Designing a minibinder against an Actinomadura luciferase domain protein

A tryptophan sits in a loop at the edge of our site, beside a surface made mostly of helices. It belongs to our target, a luciferase domain-containing protein from Actinomadura.

Here is the target: MADTAGENGGRLLEQVGSWPDVAVVRADCGLGSALAADGRQVLHLHGGDEAEFRLTRPVLERLGAALAGSGRVRVRPGGEWVAVRLDTDSDMALALSLTSVALKATTGTRAPSPCGALADVPG

And here is our starting binder, 73 residues long: SNEPGDVTVRIYFGEDEDEDEDYFEFRIREPLSAGYDFARALGLEIVEEEDDEEAITVRARKDGIRLVFERRR

Backbone model:
């Protein structure tokens, strides 16, 4: 039961990777896998138990406080990526919704800033 | 049609409740329950649910964020 979080990242990428006009590629940060649309990476999966979503600054300017207030989404000051742990079925549903937000928000944007991946060993 | 991606989501920002001001619109490739989960993740309260022959429409809001999601039947 405790190990299902490690499988959830793979499940997420399998599901969203089957969507039209996207591809699963190597994360351009060098850690793990990503979902890309039109050459832009919008989702990073570094360890299988947490995913990051590029929501962009305009979206986070309006939604960031609400997302952070839930306790389920980690938002860094000045960043455009958010992180979500993939522990429960509800987390998976949130991740799918954020994938859709990221795909829409990044349409027509310039190259993204670096994701918030930490070099730390996952705990 | 109950195909994934049929749920349309609109997120409105601002102090006015003018629905002509669409700021951000996207589709969710999931059942309608995902719209409720997303509203909850944003901390929004459901304020209206309409169920008619053409669609189910749900409205949620809190502070300056308004969310409307709709699934056509």

Every structure and every verdict on binding is a prediction from modelling, not a measurement. That tryptophan is the target's W19. Nearby lie two helical stretches, roughly V59 to S70 and S90 to A105, and the loop residue R72. The binder meets them mainly with its first two strands and first helix. All mutations are in the binder, and each variant is built on the current lead, the best design so far.

1. We begin with R29M/L42Y. R29, on the second strand, lies against target W19 and P20, and L42, on the helix, touches target L67. Introduced together, these mutations are a large predicted setback for binding, and the variant finds no reliable placement. Tyrosine may be too bulky for the leucine's niche, though either mutation could be responsible.

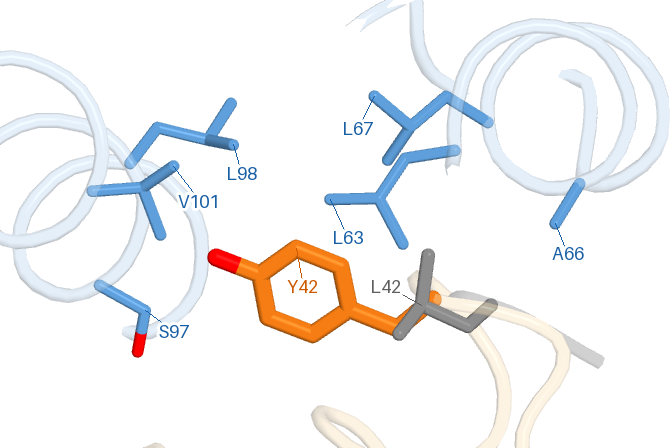
L42Y near target L63, A66 and L67, with the old side chain gray, the new one orange and target residues blue. In every panel, a dashed line is a polar contact in that particular model; some don't hold up in repeat predictions, and the text doesn't count them.

2. Y23V changes a loop residue that has no lasting contact with the target. The computed verdict is stabilizing for binding. Valine makes no lasting contact either, so the contacts do not explain the gain. Y23V enters the current lead.

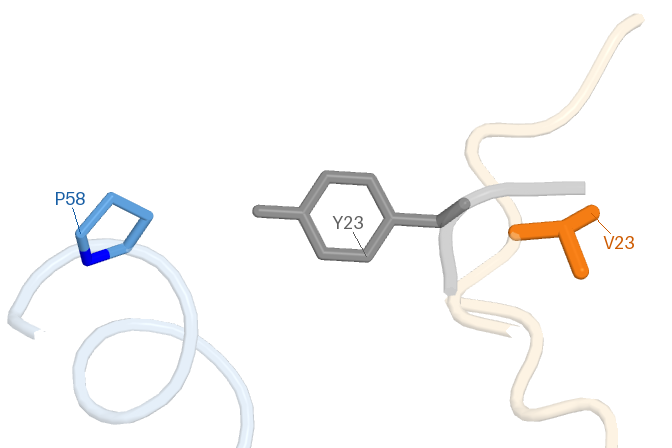
Y23V, with target P58.

3. In E25Q/A41R, strand residue E25 starts with a backbone hydrogen bond to target K104, and helix residue A41 rests on target L94. What the pair does to predicted binding is weaken it sharply. No convincing complex emerges. One suspect is the long, positive arginine, placed near a hydrophobic leucine and the target's own R72.

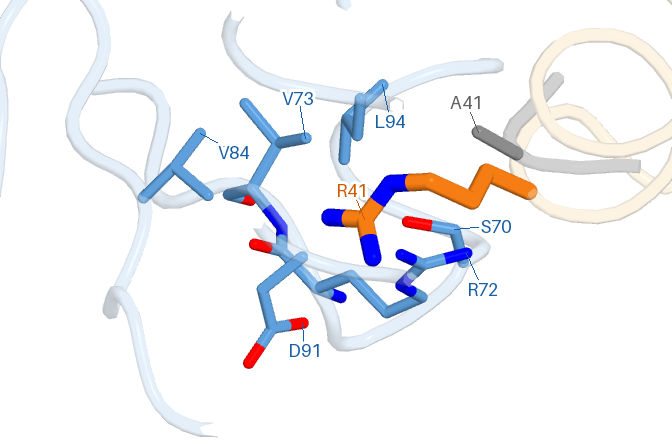
A41R laid onto the earlier design's pose, near target S70, R72 and L94.

4. Next comes F26Y/R29Y/A34L/L42Q. On the strand, F26 covers target S100, V101 and K104, and R29 meets W19 and P20. On the helix, A34 grazes target S97, and L42 contacts A66 and L67. Against the current lead, this variant ranks far lower for predicted binding, with no dependable pose. Polar glutamine seems a poor partner for a hydrophobic patch, but we cannot apportion blame.

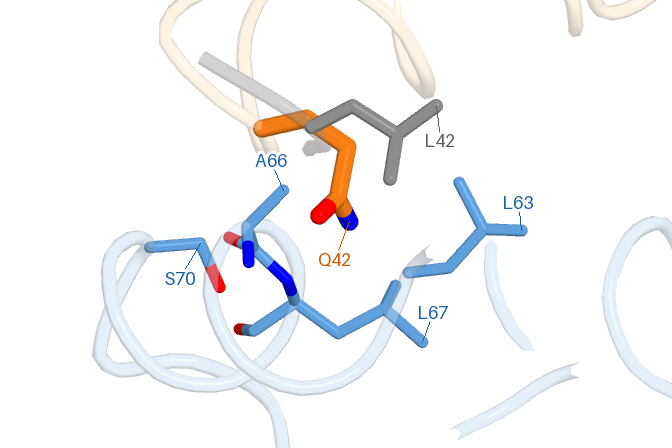
L42Q laid onto the earlier design's pose, with target L63, A66, L67 and S70.

5. L42W alone replaces the leucine touching target A66 and L67. In the model, this is a major setback for binding, and the binder has no clear placement. Here we can assign the effect. Tryptophan is hydrophobic but much larger, which suggests that shape matters as well as greasiness.

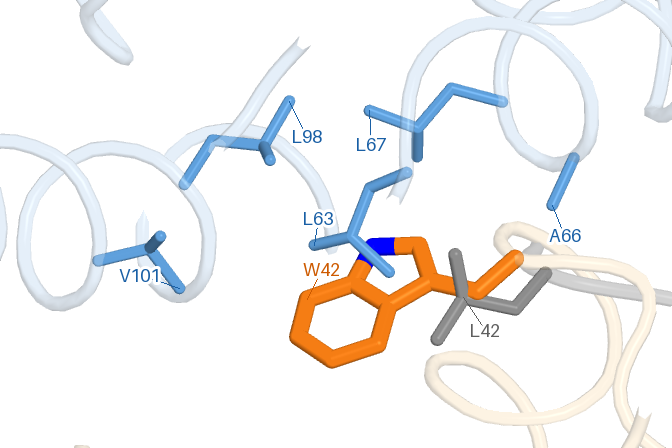
L42W, with target L63, A66, L67, L98 and V101.

6. Now take D22K/D37L/A41I/L42I. Loop residue D22 forms a salt bridge with target R62, while D37 touches target A93, A41 touches L94, and L42 touches A66 and L67. The predicted verdict is destabilizing. L37 keeps A93 and I41 reaches R72 as well as L94, but I42 loses A66. K22 loses the salt bridge, and binder E25 its backbone bond. Reversing a charge beside an arginine is one plausible cost.

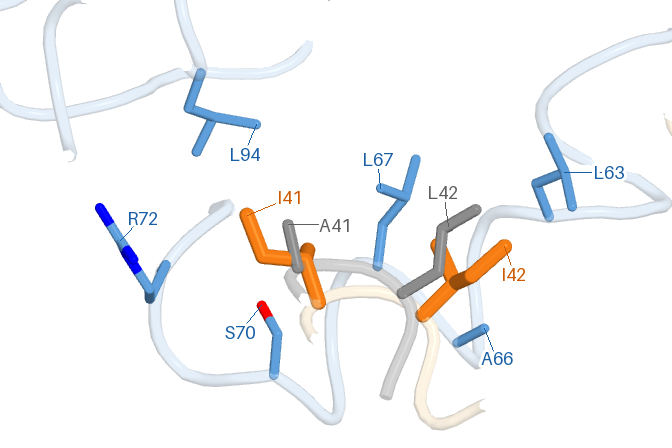
A41I/L42I, with target L63, A66, L67, S70, R72 and L94.

7. F24I/F26A changes both phenylalanines of the second strand, which between them cover target V59, S100, V101, K104 and A105. The expected effect is to weaken binding. I24 no longer reaches A105, and A26 retains only S100. Binder F38 picks up target L94, but E25 and R29 lose their contacts. Smaller side chains probably leave this surface underfilled.

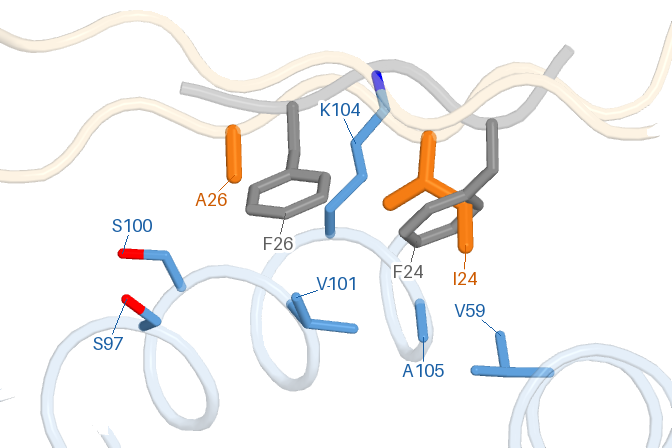
F24I/F26A, with target V59, S100, V101, K104 and A105.

8. R29Y/D37E alters the arginine against target W19 and P20 and the aspartate against A93. Compared with the current lead, it ranks higher for predicted binding. Y29 stays on W19. E37 makes a salt bridge to target R72, hydrogen-bonds to S90 and leans on A93 and L94. Binder I28 and A34 also engage target S97, and F38 reaches L98. Glutamate's extra reach is an appealing explanation, though it is not tested alone. We keep both mutations.

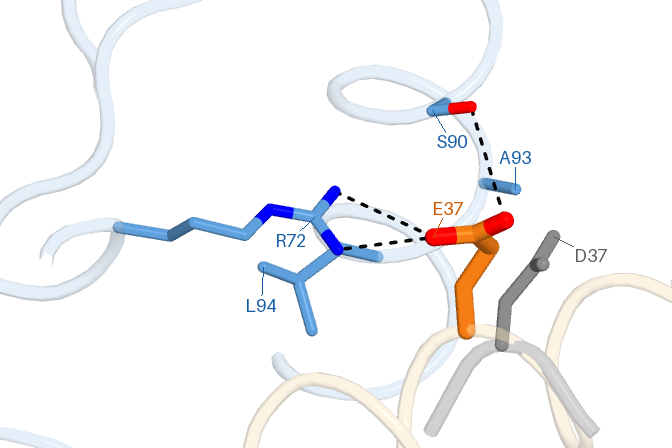
D37E, with target R72, S90, A93 and L94.

9. K62R changes a lysine on the binder's fourth strand that has no regular target partner. It is predicted to be a neutral change for binding. The arginine only brushes target A66, apparently too lightly to matter, and we leave it out.

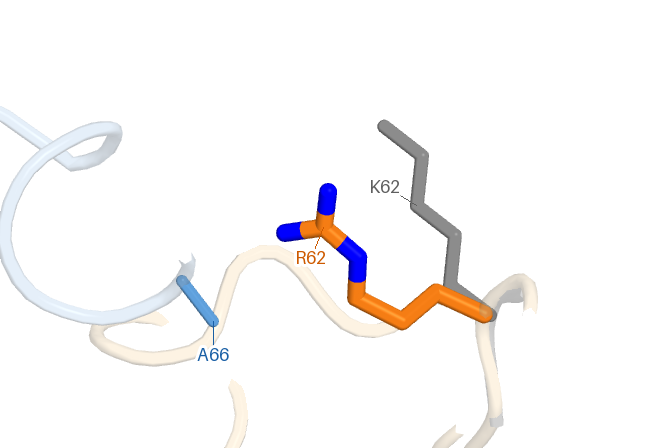
Binder K62R, with target A66.

10. In P31S/E50R, loop residue P31 just grazes target L96, and E50, on the third strand, has no lasting contact. The modelled verdict is favorable for binding. Neither new residue settles against the target, so the contacts offer no explanation. Both join the current lead.

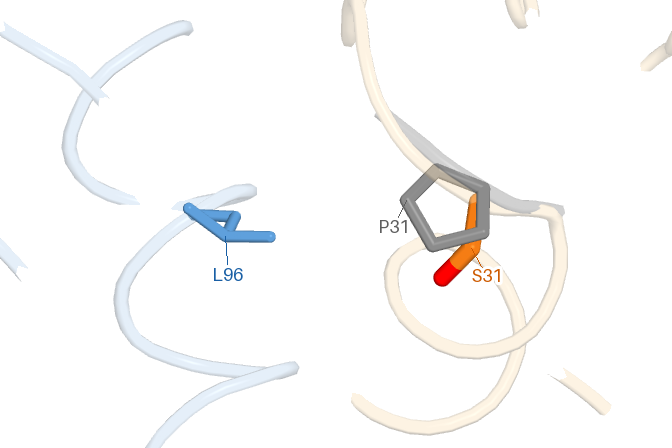
P31S, with target L96.

11. Consider E30M/E37D. Loop residue E30 hydrogen-bonds to target Q15 and W19 and touches L96, while E37 holds R72 and S90. What this does to computed binding is weaken it greatly. M30 merely skims target S97, and D37 hardly reaches R72, S90 or A93. Binder E25 and F38 also lose contacts. Giving up polar links at both positions together may explain the size of the drop.

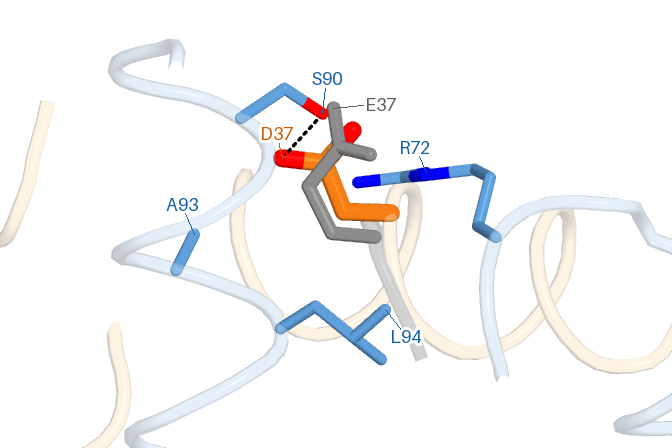
E37D, with target R72, S90, A93 and L94.

12. F24P replaces the ring lying across target V59, V101, K104 and A105. This variant ranks below the current lead in predicted binding. Proline holds none of those contacts, and binder D22's salt bridge and E25's backbone bond go too. Proline suits strands poorly, so it probably disturbs its neighbors as well as removing the ring.

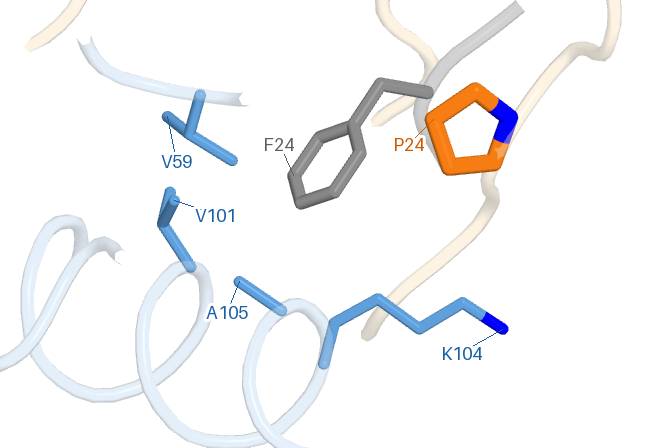
F24P, with target V59, V101, K104 and A105.

13. F26Y/E30I changes the ring on target S100, V101 and K104 and the glutamate that meets Q15, W19 and L96. The pair is a predicted setback for binding. Y26 keeps the same partners, I30 keeps only L96, and binder E25's backbone bond disappears. The added hydroxyl, the lost acid or both could be the cause.

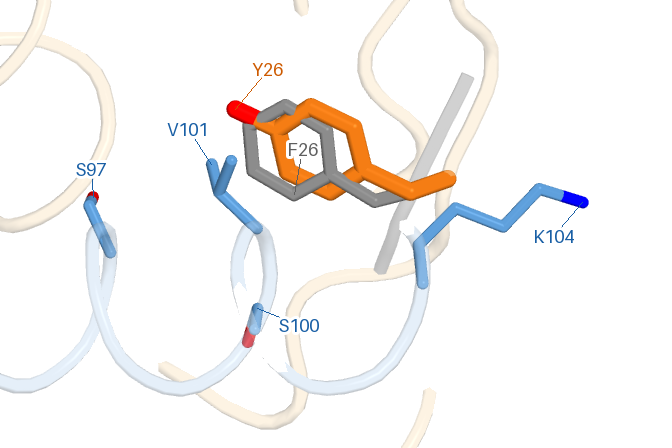
F26Y, with target S97, S100, V101 and K104.

14. F38Y adds a hydroxyl to the helix residue nestled against target S97, L98 and V101. The computed verdict is destabilizing for binding. The partners are unchanged, so contacts alone do not explain it. My inference is that this largely hydrophobic spot cannot repay the cost of taking a hydroxyl out of water.

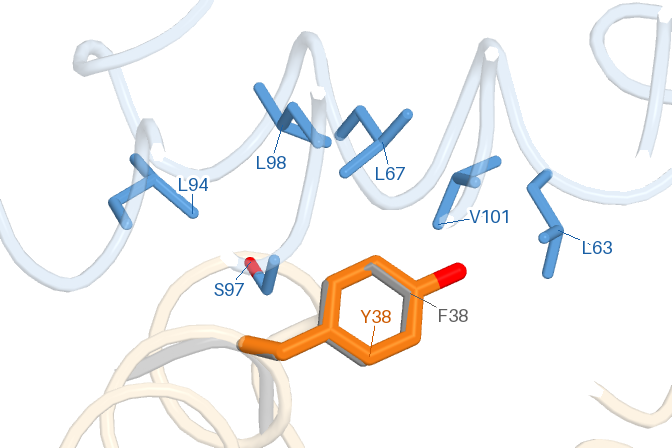
F38Y, with target L63, L67, L94, S97, L98 and V101.

15. E3L/K62R changes a loop residue and a strand residue, neither in regular contact with the target. Its effect is to leave predicted binding about as it is. L3 finds no partner, the binder's new arginine again brushes target A66, and binder A34 picks up target A93. These additions seem to count for little, and the current lead stands.

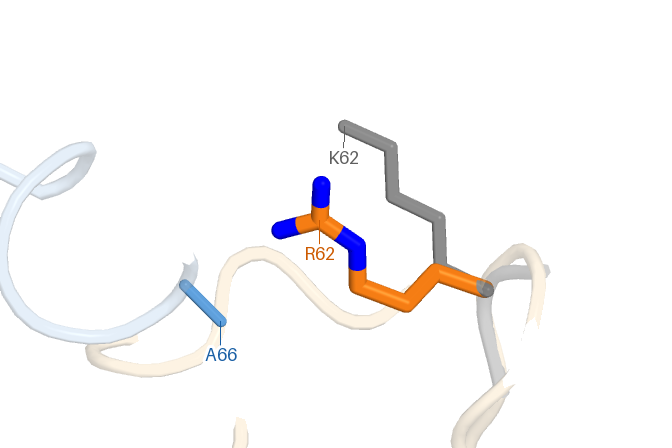
Binder K62R, with target A66.

16. In I28F/A41L, strand residue I28 touches target S97, and A41 touches L94. Set against the current lead, it ranks lower for modelled binding. F28 adds target S100, and L41 adds L67, S70 and R72. Yet binder E37 loses its bonds to R72 and S90, and E25 its backbone bond. The extra bulk may win packing by displacing more valuable polar interactions.

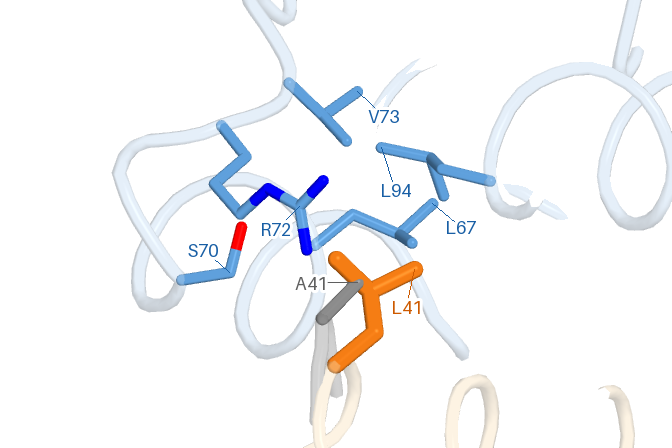
A41L, with target L67, S70, R72, V73 and L94.

17. Now E3L/D16E/Y29V/E30D. Loop residues E3 and D16 have no lasting contacts, Y29 lies on target W19 and P20, and E30 meets Q15, W19 and L96. Together, these mutations are a predicted improvement for binding. V29 keeps W19, while L3, E16 and D30 have no stable partner. The contacts do not explain the gain, but E30's hydrogen bonds appear dispensable here. The whole set carries forward.

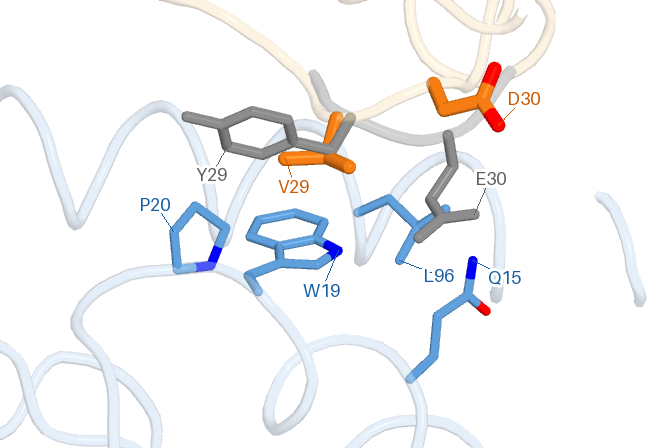
Y29V/E30D, with target Q15, W19, P20 and L96.

18. V29R/E37D restores the starting residues where valine touches target W19 and glutamate holds R72 and S90. The predicted verdict is destabilizing for binding. R29 contacts W19 and P20, and this time D37 keeps all the glutamate's partners. So aspartate can reach, and no lost contact explains the result. It may reach less comfortably, or the arginine may be the liability.

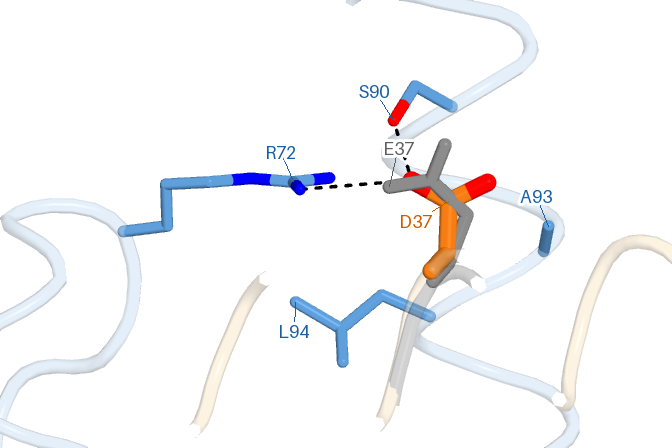
E37D, with target R72, S90, A93 and L94.

The best design is variant 17, which carries E3L/D16E/Y23V/R29V/E30D/P31S/D37E/E50R relative to the start. Its predicted binding is far better than the starting binder's, and its interface is modelled with confidence.

Here is its sequence: SNLPGDVTVRIYFGEEEDEDEDVFEFRIVDSLSAGYEFARALGLEIVEERDDEEAITVRARKDGIRLVFERRR

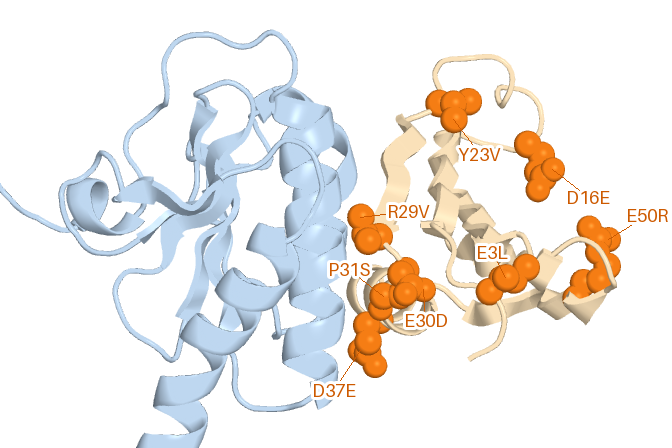
The final complex, with the target pale blue, the binder pale orange and side chains that differ from the start as orange spheres.

So what does this target want? The predictions favor a closely fitted hydrophobic center. Binder F24 and F26 cover the target around V101, F38 meets L98 and V101, and F13 and L42 lie on L63. Alanine at binder position 41 suits target L94, and every variant with something larger there fares worse, though always alongside other mutations.

Around that center, the predictions favor acids facing the target's arginines: binder D22 for R62, and E37 for R72 and S90, with glutamate tentatively preferred to aspartate at 37. The backbone of binder E25 and R27 hydrogen-bonds to target K104 and S100, and valine at binder position 29 is enough to meet W19. The clearest things to avoid are proline at 24, tyrosine at 38 and tryptophan at 42, and the mixed variants add caution about shrinking the strand's rings or putting tyrosine or glutamine at 42.